The target is a peptidyl-prolyl cis-trans isomerase: MSQVKANDTVKVHYTGKLKANGQVFDTSAEREPLEAQLGQGALIPGFEKGLVDMKVNEKKTIEIPKEEAYGEVMKELFHKVPKDQLPGEIKPEVGMGLMAQNPDGTERQLRVAQVEDDHIIVDANHPLAGQDLVFELEVVGIN

The starting binder is an antibody Fv: VH: QITLKESGPTLVKPTQTLTLTCTVSGFSLSSSIIHWIRQPPGKALEWLGVIRFDDYVLYNAAFMSRLTITKDNSKNQVVLTMNNMDPVDTATYYCARSFELAPYFDYWGQGTLVTVSS VL: DIQMTQSPSSLSASVGDRVTITCKASQDIRRYLAWYQQKPGKAPKLLIYDASFRYTGVPDRFSGSGYGTDFTFTISSLQPEDIATYFCQQYYSSSYTFGQGTKLEIK

The predicted pose of the binder on its target:
């Protein structure tokens, strides 16, 4: 019976949940299985690790600590932005996404974390940073 | 059967607000990601914005002062509101879905042409 | 924004011909590129994702390749039903951008 190995291409059905509250953040239940080659850095480390040694038709629930997912919330990625530096027609609200450019011209997604009278605090962490995750997995094909 | 369908007015006057509704069927909004994308006649597609499973929204910087995207999971609806329409906003408007681990657009609505003219 | 530049903007080819369309990104997007087919009056249809993977149900004559900034989409043997506009899209950044499209006609 074949098992998933490093560098295999795997077809997998999954449901991903936030461990803290059980909210589903992604699922393949209503679409085709995810097809991905392992060992390419395409998936979070905990997800790839959880697939290794699974057999076709095997179902498995795994917990992925944040260190093997999207990492910790990094406090240095919170920034104070004066409101007079925002485009004048924008009314910031907590949870609103903003886009900024890094010095090298690449994009960075920001989220409004706090709104004060004369400034906002923006969060440049990944949206799932600081989250432990739970994945329900089913391998449906190997290679 | 997975479907997305855009509905709303097909003619809008300059300065008016456009409201479009994307009605989905065959999948849950509570675990999927819905985008709004438009295509001006004869031009490239333009991504407008997205709403995620947790109601997080992100807008294209060029449009964000004029856009609001909301959803109602119980009605299977995502709503786009775009203020201060101008003739250059004439386009076919699409909604499309993606997922966190599959961020490309696997299903699109049929699109609705919105014309902005006096 | 990451600019996506497609070549050519249009082309005519005969049934059975090999067709190649290119897409160039203004910066490294790794493999995060999709190809879509759009027939007149219809919604776009996903053909290729992650630069080279065919979406389910897509015929074998469609293929993609590339990494970084230079990407290629190929139809190995053109069929009459392949008349459409084809465009690329990057999803490396959250500000998704699209190529301007390549209109393909049968001569």

The site has two main patches. One includes target Y14, F25 and L34 beside the charged stretch E30, R31 and E32. The other is a strand surface around G97, M99, Q109 and R111, met by CDR-H2 and CDR-L3.

Binder residues are labelled VH or VL, unlabelled ones belong to the target, and numbering is sequential along each chain. All structures and binding effects here are predictions, so experiments might show something different. Each round builds on the best design so far, the reference.

Round 1 changes VL S to P at position 95, where the serine hydrogen-bonds to E107. The predicted outcome is a decline in binding. The variant cannot be placed reliably, but proline has neither a hydroxyl nor a backbone NH to offer the glutamate, and may also distort CDR-L3.

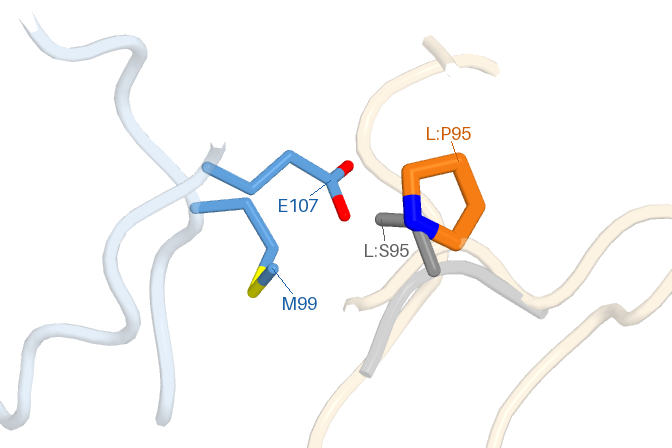
VL S to P at position 95, overlaid on the reference pose near M99 and E107, with the old side chain gray, the new one orange and target residues blue. Here and below, any dashes link polar atoms that lie close in one sampled model; only those that persist from model to model count as bonds in the text.

Round 2 makes VH F to Y at position 99, a CDR-H3 ring resting against R31. In this variant, modelled binding is weaker than in the reference. Its pose is uncertain, leaving the cost of the added hydroxyl unexplained.

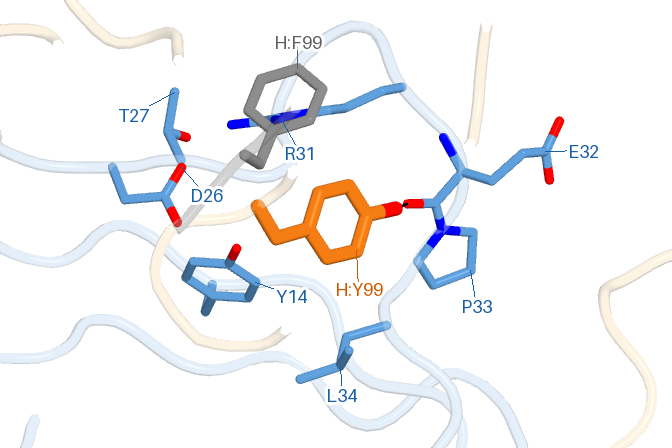
VH F to Y at position 99, near D26, T27 and R31.

Round 3 tries VH Y to W at position 56. This CDR-H2 tyrosine lies against G97, Q109 and R111 and hydrogen-bonds to Q109. Set against the reference, the variant's predicted binding is far superior, and the mutation is kept. Tryptophan gives up the hydrogen bond but retains the packing and reaches G95. Glycines leave the strand's backbone exposed, and a broad, flat ring probably covers it better.

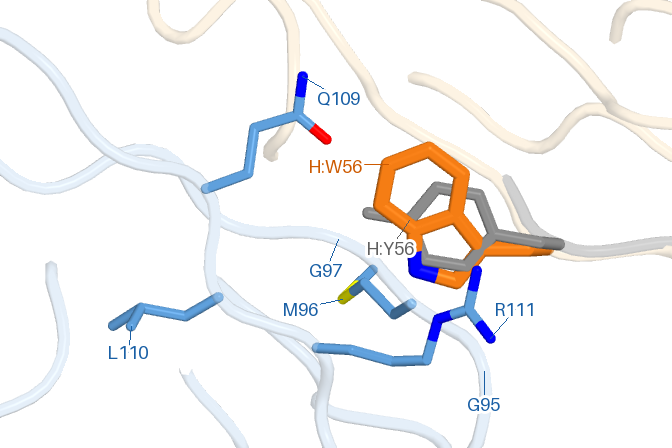
VH Y to W at position 56, near G95, G97, Q109 and R111.

Round 4 pairs VH W to L at position 56, on that same surface, with VH F to S at position 99, whose ring touches D26 and R31. Computed affinity comes out far behind. Leucine meets R111 and P127 but leaves the glycines and Q109, while serine hydrogen-bonds to R31. Lost aromatic packing at either position could be responsible.

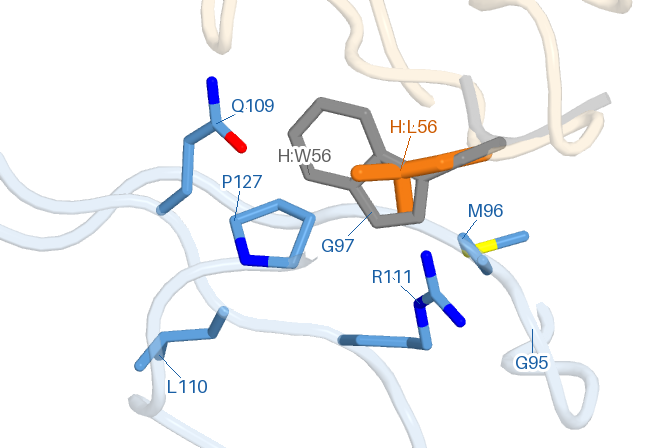
VH W to L at position 56, near G97, Q109, R111 and P127.

Round 5 combines VH S to P at position 31, VH F to W at 53, VH V to F at 57 and VL S to Y at 94. Beforehand, VH S31 touches V24, VH F53 touches Q23 and F25, VH V57 pairs backbones with G95 and G97, and VL S94 hydrogen-bonds to Q109. Predicted binding gets much better, and all four carry forward.

VH P31 now spans V24, F25 and T27, and VH W53 bridges F25 and L128. VH F57 lies along E93, G95 and M96, keeping the backbone bond to G97, while VL Y94 covers M99 and Q109. Burying more nonpolar surface is a likely explanation, though no single mutation can take the credit.

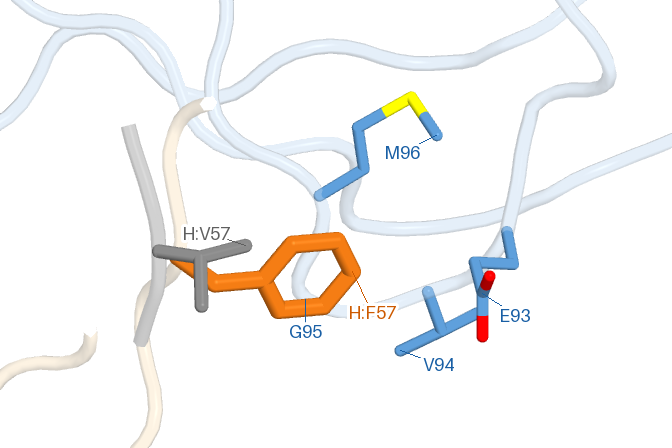
VH V to F at position 57, near E93, V94, G95 and M96.

Round 6 evaluates VH F to H at position 27 and VH P to H at 31. In CDR-H1, the phenylalanine touches E30, and the proline V24, F25 and T27. This binder is expected to bind more weakly than the reference. VH H31 keeps the same neighbours, but VH H27 only grazes A29 and E30, and VH R97 loses its hydrogen bond to the E30 backbone. The more polar rings may pack less well here.

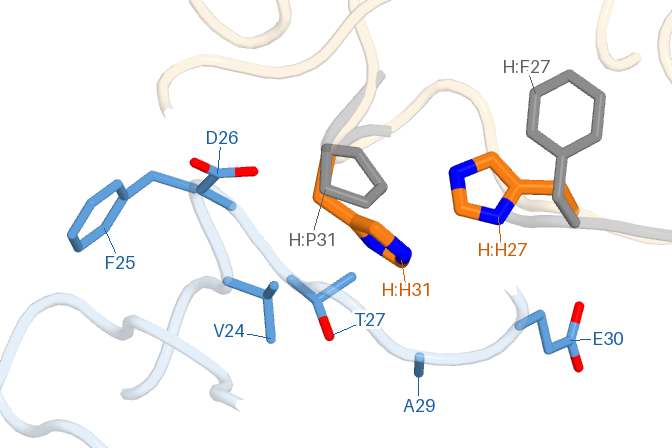
VH F to H at position 27 and P to H at 31, near V24, F25, T27 and E30.

Round 7 changes VH A to L at position 102, which just brushes R31, and VL Y to S at 94, which covers M99 and Q109. The predicted outcome is a steep decline. Leucine reaches L34, and serine touches M99 and hydrogen-bonds to E107 and Q109, but VH R97 again lets go of E30. The new bonds may not repay the lost ring, or leucine may crowd CDR-H3.

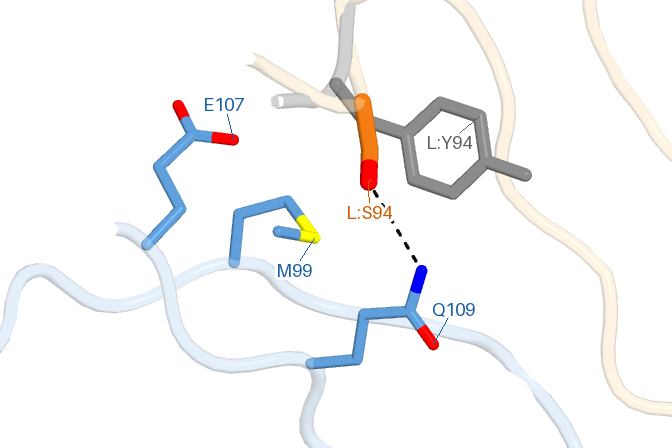
VL Y to S at position 94, near M99, E107 and Q109.

Round 8 joins VH F to Y at position 99, against R31, with VL F to R at 53, a CDR-L2 residue with no lasting contact in the reference. Modelled binding is stronger in this variant, and both mutations stay. Tyrosine still rests on R31, while arginine lies against E35 and hydrogen-bonds to its backbone. VL Y49 also gains a hydrogen bond to E32. A positive side chain suits this acidic edge and plausibly drives the gain, since the tyrosine alone fared worse in round 2, though in a different background.

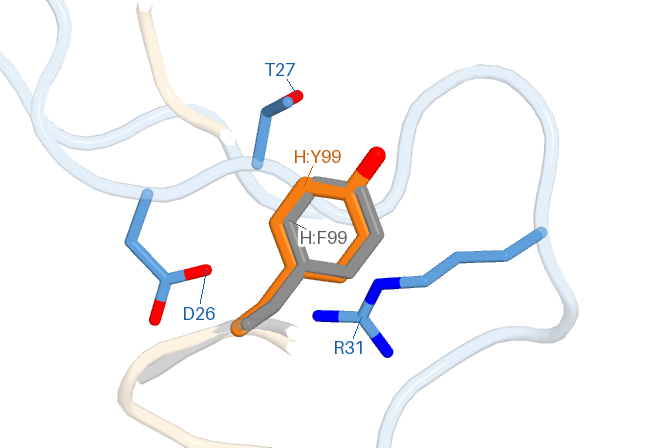
VH F to Y at position 99, alongside D26, T27 and R31.

Round 9 makes VH G to K at position 26, which skims E30, and VH P to L at 31, which sits on V24 and T27. Against the reference, predicted binding is far inferior. No dependable pose emerges. Glycine and proline have unusual backbone preferences, so replacing either might reshape CDR-H1.

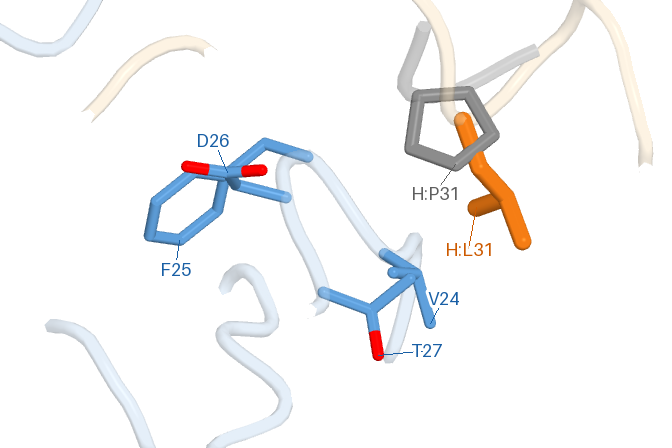
VH P to L at position 31, near V24, F25, D26 and T27.

Round 10 tries VH F to Y at position 27, next to E30. Computed affinity comes out behind. The ring still meets E30, but the VH R97 bond to that residue disappears, as does some packing on L98 and M99. Together with round 6, this hints that the position prefers a ring without polar groups.

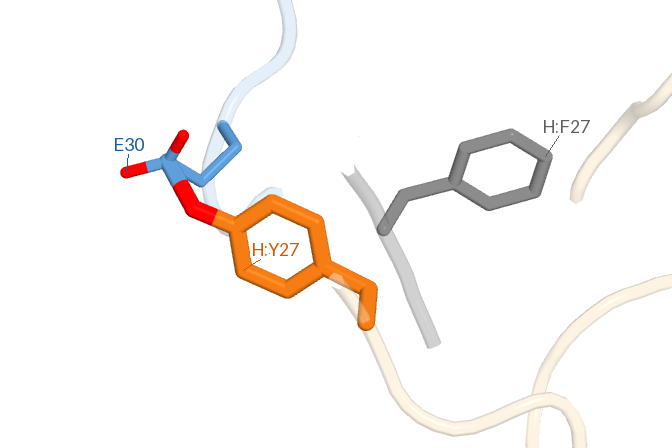
VH F to Y at position 27, near E30.

Round 11 reverses a charge with VH D to R at position 106, on the fringe of R31. Predicted binding gets worse. The arginine finds no stable target partner, VH R97 trades its bond to the E30 backbone for a salt bridge, and packing on T27 and L98 is lost. Extra positive charge near R31 may unsettle the loop.

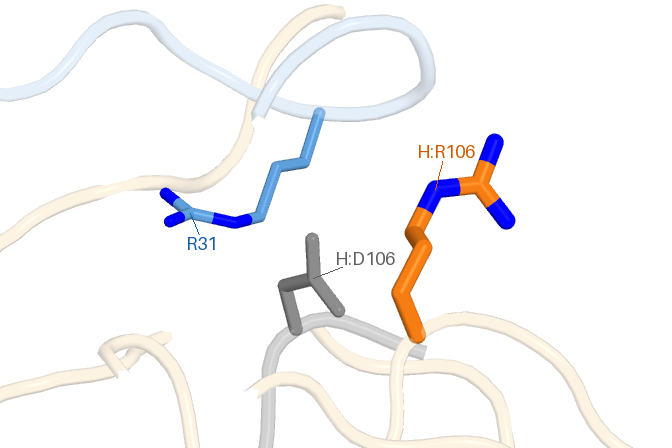
VH D to R at position 106, near R31.

Round 12 evaluates VL Y to L at position 55, which leans on E32. This binder is expected to bind about as strongly as the reference, which stays unchanged. Leucine keeps the contact, suggesting that the ring is dispensable here.

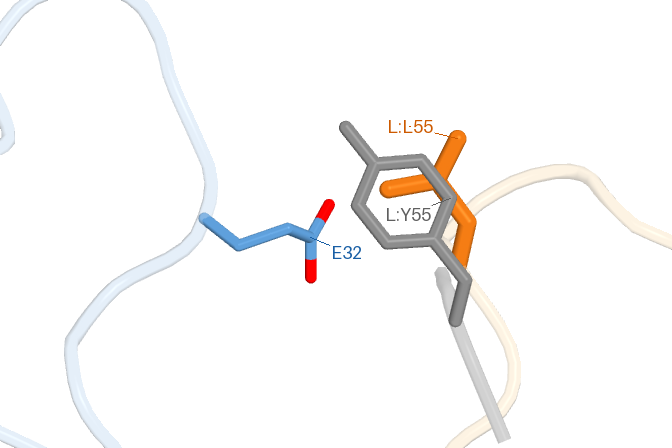
VL Y to L at position 55, near E32.

Round 13 changes VH Y to I at position 99, against R31, and VH L to Y at 101, which touches Y14 and L34 and hydrogen-bonds through its backbone to D26. The predicted outcome is a large decline. Neither new residue holds a steady contact, and VH E100 leaves D26. Tyrosine may be too bulky for the leucine's niche, or branched isoleucine may shift the loop.

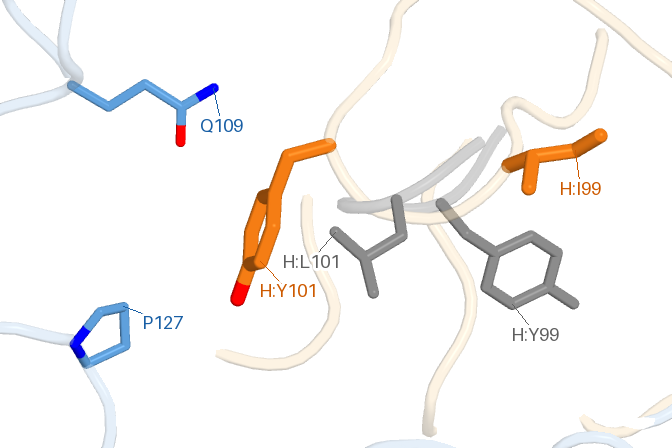
VH Y to I at position 99 and L to Y at 101, with the old binder overlaid on the new pose and Q109 and P127 drawn.

Round 14 makes VH W to V at position 53, the bridge between F25 and L128. In this variant, modelled binding is far weaker. The pose is unreliable, but valine is probably too short to span these hydrophobic residues.

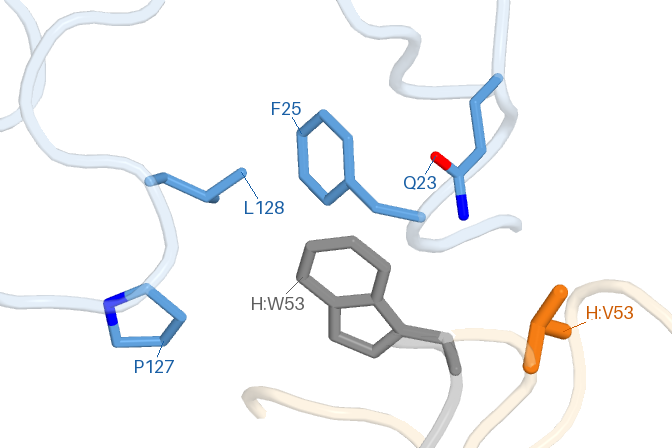
VH W to V at position 53, overlaid on the reference pose near Q23, F25, P127 and L128.

Round 15 combines VH E to N at position 100, VL Y to F at 49, VL T to I at 56 and VL Y to L at 94. VH E100 rests on D26, VL Y49 and VL T56 hydrogen-bond to E32, and VL Y94 touches M99. Set against the reference, predicted binding is far inferior. Without a trustworthy pose the cause stays open, though removing the hydroxyls that hold E32 is one candidate.

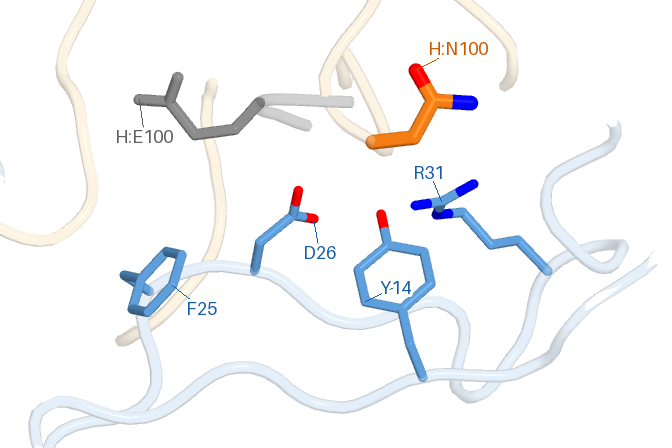
VH E to N at position 100, overlaid on the reference pose near Y14, F25, D26 and R31.

The best design carries the mutations of rounds 3, 5 and 8, and is predicted to bind far better than the start, with a confidently modelled interface: VH: QITLKESGPTLVKPTQTLTLTCTVSGFSLSPSIIHWIRQPPGKALEWLGVIRWDDWFLYNAAFMSRLTITKDNSKNQVVLTMNNMDPVDTATYYCARSYELAPYFDYWGQGTLVTVSS VL: DIQMTQSPSSLSASVGDRVTITCKASQDIRRYLAWYQQKPGKAPKLLIYDASRRYTGVPDRFSGSGYGTDFTFTISSLQPEDIATYFCQQYYSYSYTFGQGTKLEIK

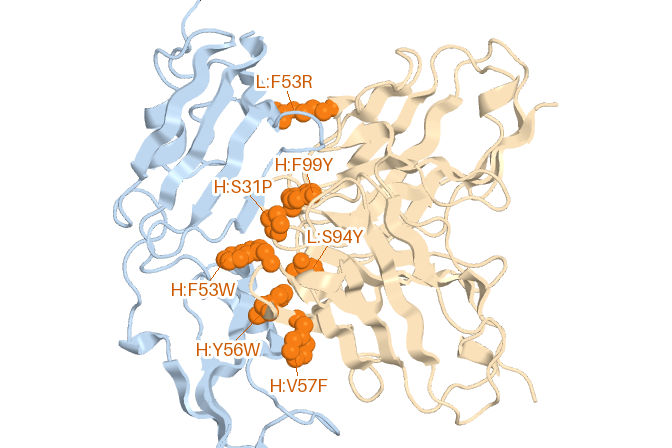
The final complex, with the target pale blue, the binder pale orange and side chains that differ from the start as orange spheres.

Against this target, the predictions favor large aromatics in CDR-H2: VH W56 over G97, Q109 and R111, and VH W53 between F25 and L128. Single mutations support both. VH F57 along the strand, VH P31 on V24 and T27, and VL Y94 on M99 are favored as part of a group. CDR-H3 supplies an aromatic at VH 99 against R31 and a leucine at VH 101 against Y14 and L34. The acidic spots appear to suit hydrogen-bond donors: VL R53 at E35, and VL Y49 and VL T56 at E32. VL 55 accepts tyrosine or leucine.

The predictions argue against shrinking the CDR-H2 tryptophans, polar rings at VH 27, arginine at VH 106 and proline at VL 95. The bond from VH R97 to the E30 backbone also looks worth preserving, since it vanishes in several variants with weaker predicted binding.